# Substitutions in an antibody Fv against the molybdopterin synthase sulfur carrier subunit

The target is the bacterial molybdopterin synthase sulfur carrier subunit, a small protein that delivers sulfur during molybdenum cofactor synthesis.

Target sequence: MVNVFLGSNLQRFTHGVEEVEVNASSVKSLIAELDRRYPGIADALDPKFALAINGEVIANPGYEKISDGSEVRFLAPMQGG

Starting Fv: VH: EVQLQQSGAELVRPGSSVKISCKGSGYTFTDLNMNWVKQRPGQGLEWIGQIMPKEDITNYNGKFKGKATLTADKSSSTAYMQLSSLTSEDSAVYFCASPSEENKTTMHFWGQGTSVTVSS VL: DIVLTQSPASLTVSLGQRATISCRASESVLYKGDNYLHWYQQKPGQPPKLLIYRASNLESGIPARFSGSGSRTDFTLTINPVEADDVATYYCQQVLNYQLTFGGGTKLEIK

Backbone model:
Amino acid sequence: MVNVFLGSNLQRFTHGVEEVEVNASSVKSLIAELDRRYPGIADALDPKFALAINGEVIANPGYEKISDGSEVRFLAPMQGG
Amino acid sequence: EVQLQQSGAELVRPGSSVKISCKGSGYTFTDLNMNWVKQRPGQGLEWIGQIMPKEDITNYNGKFKGKATLTADKSSSTAYMQLSSLTSEDSAVYFCASPSEENKTTMHFWGQGTSVTVSS
Amino acid sequence: DIVLTQSPASLTVSLGQRATISCRASESVLYKGDNYLHWYQQKPGQPPKLLIYRASNLESGIPARFSGSGSRTDFTLTINPVEADDVATYYCQQVLNYQLTFGGGTKLEIK
């Protein structure tokens, strides 16, 4: 299980829920499970999105594995933006 | 006005660690990211990484993962960089830098630099 | 990582002439209509100073004789006319994808 923090741009799909738990072991499976729960959320992701995993930015997250108990935060496509 | 004040010069031995600081004033510290930049004598600029103090999120240049550790203390508006397992290659001037509110991808404000000299 | 290649490595010009500095990126830095490439000036013993942001925007307080142009992968910093105060090293920087890189620098000298 991983704890996922959604940016305000994605919260329209969750009706204001900021934080969810997801059973996933990779970025790919995480996004797939989020889209299953919140239809359309995967398509709303900017192609240049980034993640912070356990407080550290991963710039090209498509292949990243995620350990059980991790914290995952979706970031704006451009830093400081 | 925004000011970034860095800690003083360091003379350290190989294999040790050093922690340098960058105190921000004249703005809300958690509003802006803090970057760290390395410059060896007579050499160009290398981006080390940044910290986003609000969420305590770090972003590293892969070259510096395991070498640099970035932290921040929101209560004192101070960013820190620790360099570990020092070698002569770490002898350099290290700058902190932050963007303007208007252009958050820039390095608009710069500290004065901290010289680190690693000598046996 | 996006590699930035600056040319020339050093440049000597006469006062009042035009100086042109090139920065070429290994990948496009264009994102949603803006080129995320910045230019900095650094004088010896000083921290860098921002000159141009997002390829062509002049930073507040920078003289109008500095200008930037280019798009995607090919960028130019132009100093016209060159003044004595412009003796410095110039760096381009890209900030795309949370991976910030600098060009290798171009030293400008006055003959």
């Amino acid at each position: 299980m991983v704890n996922v923090f959604l940016g305000s741009n994605l919260q329209r799909f969750t009706h204001g829920v900021e934080e969810v738990e997801v059973n996933a072991s990779s970025v790919k499976s995480l996004i797939a499970e989020l889209d299953r729960r919140y239809p359309g959320i995967a398509d709303a992701l900017d192609p240049k999105f980034a993640l912070a995993i356990n407080g550290e930015v991963i710039a090209n997250p498509g292949y990243e594995k995620i350990s059980d108990g991790s914290e995952v935060r979706f970031l704006a496509p451009m830093q400081g933006g | 006005e925004v000011q970034l004040q860095q800690s003083g010069a360091e003379l350290v031995r190989p294999g040790s660690s050093v922690k340098i600081s960058c105190k921000g004033s004249g703005y809300t510290f958690t509003d802006l990211n803090m970057n760290w930049v390395k410059q060896r004598p007579g050499q160009g600029l290398e981006w080390i990484g940044q910290i986003m103090p609000k969420e305590d999120i770090t972003n590293y240049n892969g070259k510096f993962k395991g070498k640099a550790t970035l932290t921040a203390d929101k209560s004192s508006s101070t960013a820190y960089m620790q360099l570990s397992s020092l070698t002569s290659e770490d002898s350099a001037v290290y700058f902190c830098a932050s963007p303007s509110e208007e252009n958050k991808t820039t390095m608009h404000f710069w500290g004065q630099g901290t010289s680190v000299t690693v000598s046996s | 990582d996006i590699v930035l290649t600056q040319s020339p490595a050093s440049l000597t010009v006469s006062l009042g002439q035009r100086a042109t500095i090139s920065c070429r990126a290994s990948e496009s830095v264009l994102y949603k209509g803006d080129n995320y490439l910045h230019w900095y000036q650094q004088k010896p013993g000083q921290p860098p100073k921002l000159l141009i942001y997002r390829a062509s925007n002049l930073e507040s307080g920078i003289p109008a004789r500095f200008s930037g142009s280019g798009s995607r992968t090919d960028f130019t910093l132009t100093i016209n006319p060159v003044e004595a105060d412009d003796v410095a090293t110039y760096y381009c920087q890209q900030v795309l994808n949370y991976q910030l890189t600098f060009g290798g620098g171009t030293k400008l000298e006055i003959k």

Numbering runs sequentially along each chain and follows no antibody scheme. The site combines target strand residues, including Ala50, Ala52, Glu56 and Val57, with the loop carrying Asp46 and Lys48 and the C-terminal stretch around Met78. The heavy-chain CDR-H2 pairs with the strand backbone, while the light-chain loops gather around target Met78.

All structures and outcomes here come from computation, with no measured affinities behind them.

## Light-chain Asn97→Ser and Tyr98→Val

Following these substitutions, the complex shows greatly impaired predicted binding relative to the starting baseline. Light-chain Tyr98 lies against target Ala50, Val57, Leu75, Met78 and Gln79 and hydrogen-bonds to the Ala76 backbone. Valine reaches only Ala50 and Val57. That lost coverage is the likelier cause, since Ser97 gives up only marginal contacts.

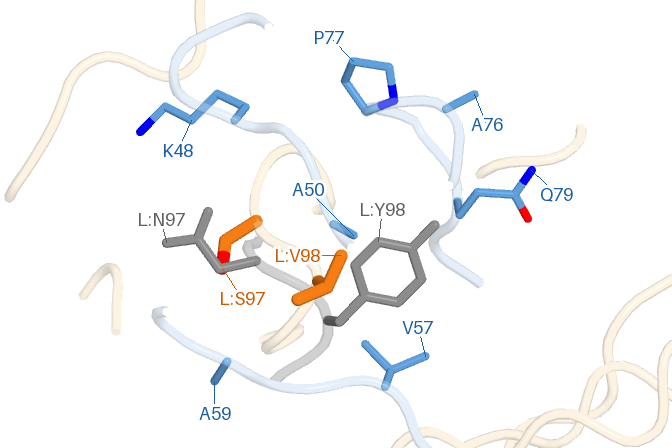
Light-chain Tyr98→Val and Asn97→Ser, with old side chains gray, new ones orange and target residues, including Ala50, Val57 and Ala76, blue. Here and below, any dashes link polar atoms that lie close in one sampled model; the description keeps to bonds found in a majority of the models.

## Light-chain Tyr36→Thr and Asn97→His

Against the target, this pair makes for a much worse predicted binder. Light-chain His97 gains a hydrogen bond to the target Lys48 backbone, but the short Thr36 no longer reaches target Met78. Light-chain Tyr31 also leaves Met78, so uncovering the methionine may be the main cost.

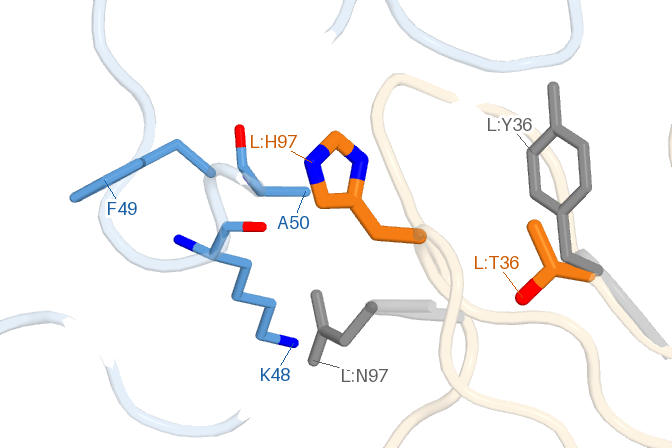
Light-chain Asn97→His and Tyr36→Thr with target Lys48, Phe49 and Ala50.

## Heavy-chain Lys104→Pro and light-chain Tyr98→Trp

In this mutant, modelled binding is about as strong as in the baseline, which stays. Heavy-chain Pro104 touches target Gly80 as lysine did. Light-chain Trp98 keeps tyrosine's contacts, including the hydrogen bond to target Ala76, and adds Pro77. Another large aromatic with a hydrogen-bond donor apparently serves here.

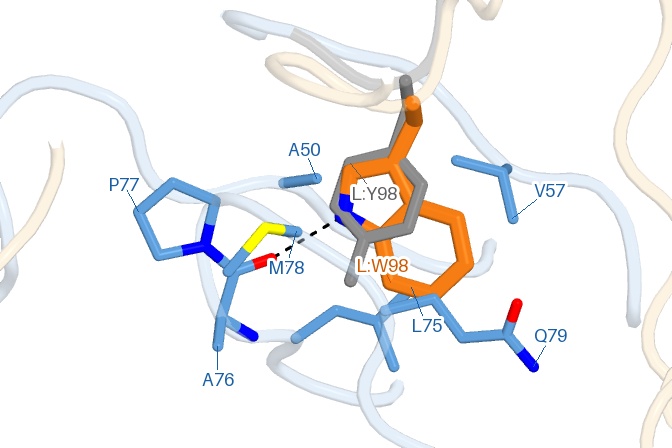
Light-chain Tyr98→Trp with target Ala50, Val57, Leu75 and Ala76.

## Heavy-chain Thr58→Lys and light-chain Tyr31→Phe

With these substitutions, the complex shows improved predicted binding, and both enter the baseline. Heavy-chain Lys58 loses threonine's side-chain hydrogen bond but keeps the backbone pairing with target Gly55 and Val57. Light-chain Phe31 stays on target Pro77 and Met78 but lacks the hydroxyl that bonded to Asp46.

Nearby, light-chain Lys32 loses its salt bridge to target Asp46, while light-chain Glu27 gains one to target Lys48 and light-chain Asn97 hydrogen-bonds to target Asn60. This rearrangement may explain the gain, though neither substitution is isolated.

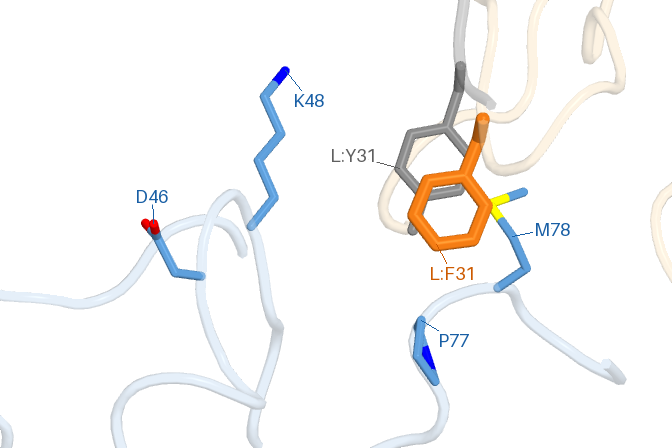
Light-chain Tyr31→Phe with target Asp46, Lys48, Pro77 and Met78.

## Heavy-chain Lys58→Thr and light-chain Leu96→Gly

This combination is predicted to make a much worse binder. Heavy-chain Thr58 recovers its hydrogen bond to target Gly55, while light-chain Gly96 trades packing against target Met78 for a backbone hydrogen bond to Gln79. Light-chain Asn97 and Gln99 lose contacts with target Asn60 and Ala59, respectively, suggesting that glycine also loosens the loop.

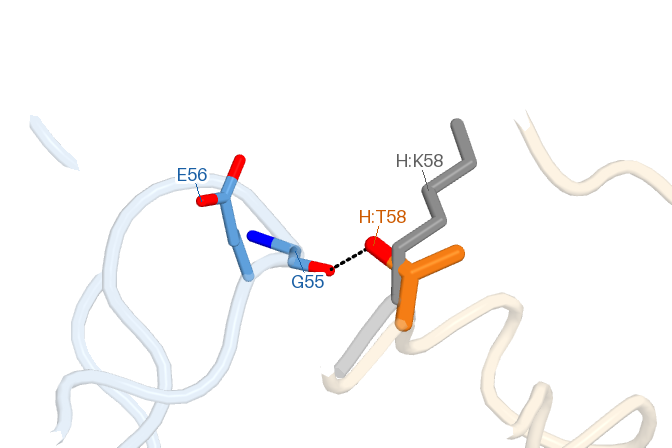
Heavy-chain Lys58→Thr with target Gly55 and Glu56.

## Heavy-chain Asn33→Val and light-chain Leu96→Ile

Here the computed bond with the target is stronger than in the baseline, and both substitutions carry forward. Heavy-chain position 33 goes from grazing target Gln79 to grazing Gly81, and light-chain Ile96 sits against target Met78 as leucine did. These contacts do not explain the improvement.

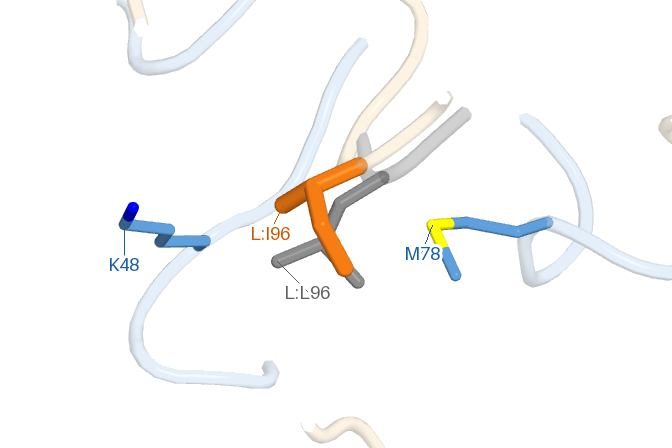
Light-chain Leu96→Ile with target Lys48 and Met78.

## Heavy-chain Val33→Gln and light-chain Asn97→Asp

Following these changes, predicted binding is impaired. Heavy-chain Gln33 gains a hydrogen bond to target Gln79. Light-chain Asp97 forms a salt bridge with target Lys48 but gives up asparagine's hydrogen bonds to Asn60 and the Phe49 backbone. Light-chain Glu27 loses its own bridge to that lysine, so the new charge seems merely to displace an existing one.

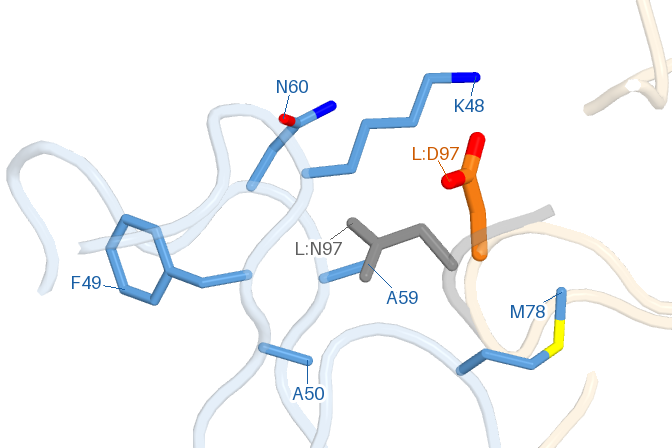
Light-chain Asn97→Asp with target Lys48, Phe49 and Asn60.

## Light-chain Lys32→Leu and Val95→Asp

These substitutions make for a far worse modelled binder. Light-chain Leu32 loses only a faint contact with target Asp46. Light-chain Asp95 presses against target Met78, which valine only brushed, and a carboxylate probably suits that nonpolar side chain poorly. The pose shifts, and light-chain Phe31 comes off the methionine.

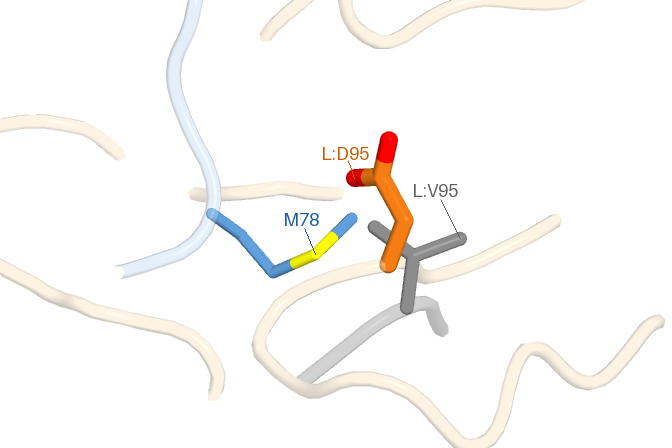
Light-chain Val95→Asp with target Met78.

## Light-chain Phe31→Asp and Tyr98→Met

In this mutant, binding is expected to be far weaker than in the baseline. Light-chain Phe31 rests on target Asp46, Pro77 and Met78, whereas aspartate makes no lasting contact, perhaps repelled by Asp46. Light-chain Met98 keeps only target Leu75 and cannot donate the hydrogen bond to Ala76. Both patches erode, and the pose moves.

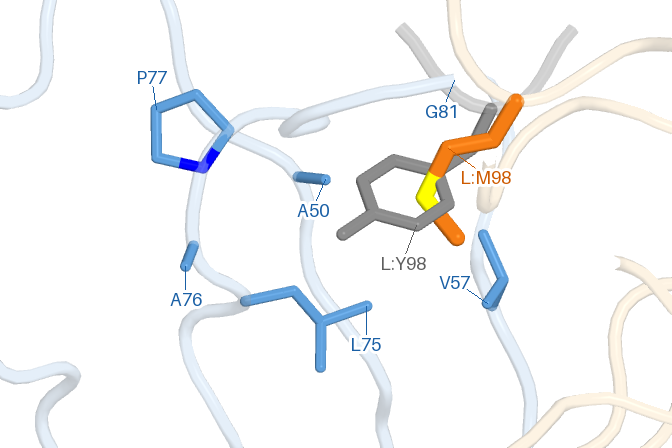
Light-chain Tyr98→Met with target Ala50, Val57, Leu75 and Ala76.

## Heavy-chain Lys104→Gln and light-chain Asn97→Trp

After these substitutions, the complex shows impaired computed binding. Heavy-chain Gln104 replaces glancing contacts with a backbone hydrogen bond to target Gln79 and packing against Gly80. Light-chain Trp97 keeps only target Lys48, which again suggests that asparagine's hydrogen bonds to Phe49 and Asn60 matter.

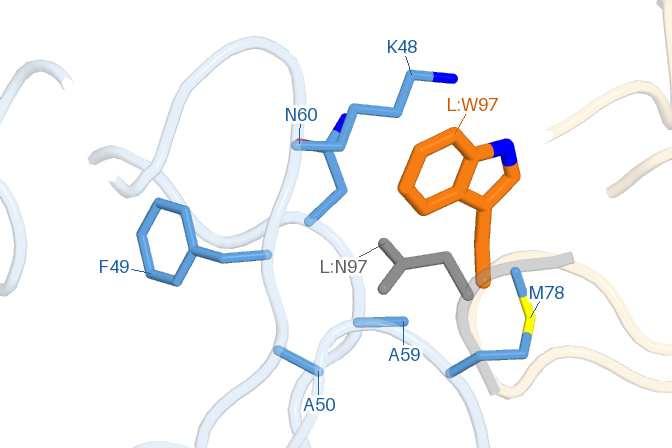
Light-chain Asn97→Trp with target Lys48, Phe49 and Asn60.

## Light-chain Phe31→Asn and Val95→Leu

This pair makes for an essentially unchanged predicted binder, and the baseline stays. Light-chain Asn31 loses phenylalanine's contacts and light-chain Tyr36 leaves target Met78, but light-chain Leu95 now packs against that methionine. The larger nonpolar side chain may compensate for the losses.

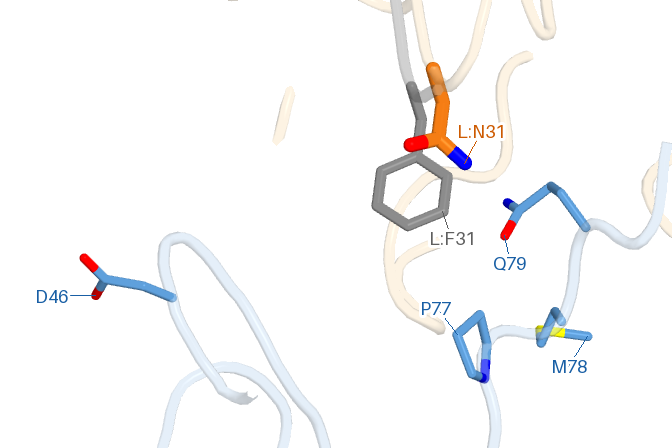
Light-chain Phe31→Asn with target Asp46, Pro77 and Met78.

## Light-chain Val95→Ala and Ile96→Asp

The modelled bond with the target is weaker in this mutant than in the baseline. Both new residues hydrogen-bond through their backbones to target Gln79, and light-chain Asp96 takes over the salt bridge to target Lys48. However, the pose shifts and light-chain positions 31, 36 and 96 all leave target Met78. The polar gains apparently cannot replace that packing.

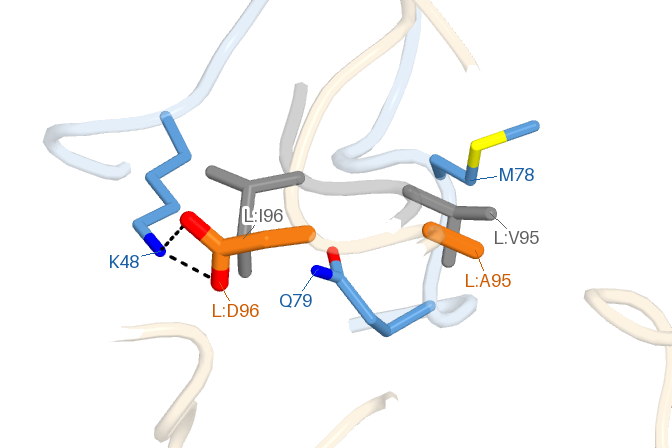
Light-chain Ile96→Asp and Val95→Ala with target Lys48, Met78 and Gln79.

## Heavy-chain Met52→Leu and Ile57→Phe

Following this pair, predicted binding is severely impaired. In the baseline, heavy-chain Ile57 fits against target Ala52 and Gly55, while heavy-chain Met52 skims target Val57. A phenyl ring might crowd the strand pairing, but the mutant yields no reliable pose in which to check that.

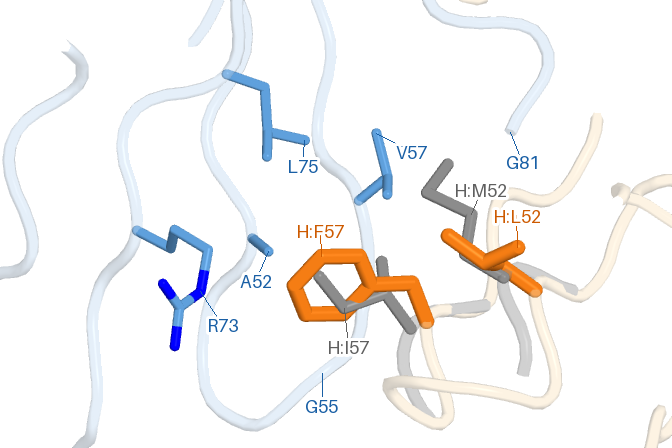
Heavy-chain Ile57→Phe and Met52→Leu with target Ala52, Gly55 and Val57.

## Heavy-chain Lys104→Pro and light-chain Tyr98→Phe

Together these make for a worse predicted binder. Heavy-chain position 104 remains peripheral. Light-chain Phe98 still covers target Ala50, Val57 and Leu75 and adds Met78, but loses the hydrogen bond to Ala76. The same proline was tolerated alongside Trp98 on an earlier baseline, so the missing hydroxyl is the likelier cause.

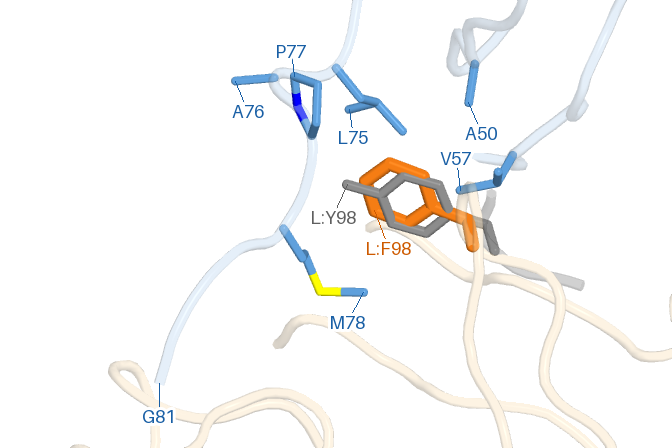
Light-chain Tyr98→Phe with target Ala50, Val57, Leu75 and Ala76.

## Light-chain Ile96→Leu and Tyr98→His

In this mutant, computed binding is much weaker than in the baseline. Light-chain Leu96 still meets target Met78. Light-chain His98 keeps the hydrogen bond to target Ala76 but loses Val57, and light-chain Asn97 stops packing against target Lys48 and Phe49. A smaller, more polar ring seems insufficient, although reverting position 96 may contribute.

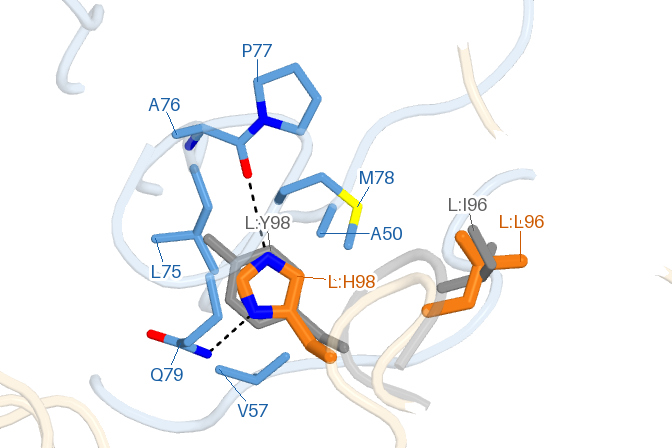
Light-chain Tyr98→His and Ile96→Leu with target Val57, Ala76 and Met78.

## Light-chain Phe31→Leu and Tyr36→Phe

With these substitutions, the complex shows impaired predicted binding. Both residues still touch target Met78, but light-chain Leu31 misses target Asp46 and Pro77. The Asn31 mutant lost those contacts too without a net penalty, so either its Leu95 compensated or the Tyr36 hydroxyl matters in a way the contacts do not show.

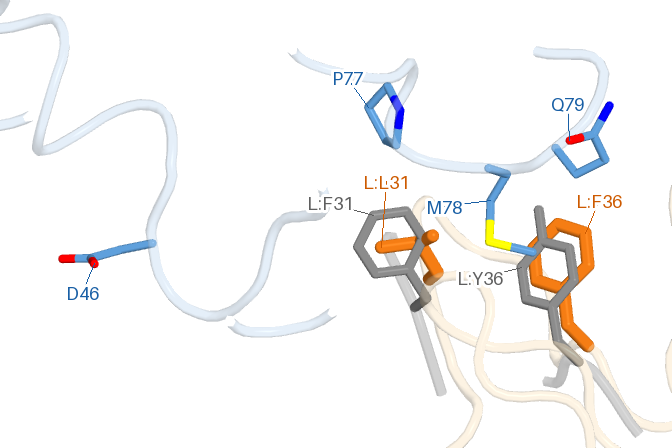
Light-chain Phe31→Leu and Tyr36→Phe with target Asp46, Pro77 and Met78.

## What this target wants

The best design carries heavy-chain Asn33→Val and Thr58→Lys with light-chain Tyr31→Phe and Leu96→Ile. It is predicted to bind better than the start, through a confidently modelled interface.

Final Fv: VH: EVQLQQSGAELVRPGSSVKISCKGSGYTFTDLVMNWVKQRPGQGLEWIGQIMPKEDIKNYNGKFKGKATLTADKSSSTAYMQLSSLTSEDSAVYFCASPSEENKTTMHFWGQGTSVTVSS VL: DIVLTQSPASLTVSLGQRATISCRASESVLFKGDNYLHWYQQKPGQPPKLLIYRASNLESGIPARFSGSGSRTDFTLTINPVEADDVATYYCQQVINYQLTFGGGTKLEIK

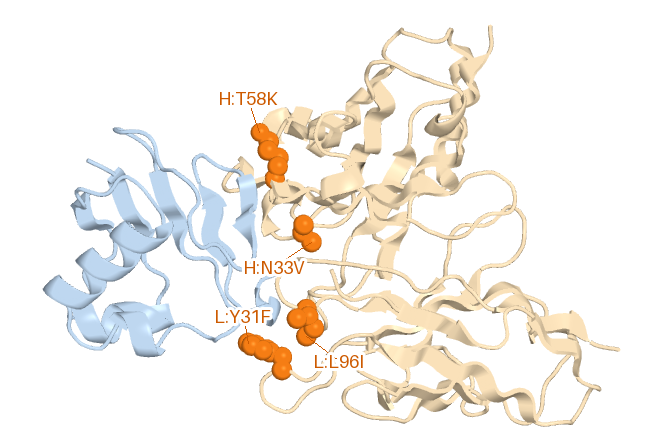
The final complex, with the target pale blue, the binder pale orange and side chains that differ from the start as orange spheres.

Because every mutant pairs two substitutions, single-position preferences are inferences. The predictions favor a large aromatic donor, tyrosine or tryptophan, at light-chain 98 to cover target Ala50, Val57 and Leu75 and bond to the Ala76 backbone. They favor asparagine at light-chain 97 for target Phe49 and Asn60, leaving target Lys48 to pair with light-chain Glu27.

They also favor nonpolar packing around target Met78, supplied here by light-chain Phe31, Tyr36 and Ile96 and heavy-chain Thr105. Along the strand, the best model keeps heavy-chain Ile57, the backbone pairing of heavy-chain 58, and the salt bridge from heavy-chain Lys65 to target Glu56.

The predictions argue against aspartate at light-chain 31, 95, 96 or 97, against shrinking light-chain 36, 96 or 98, and against giving up Met78 packing for extra polar contacts.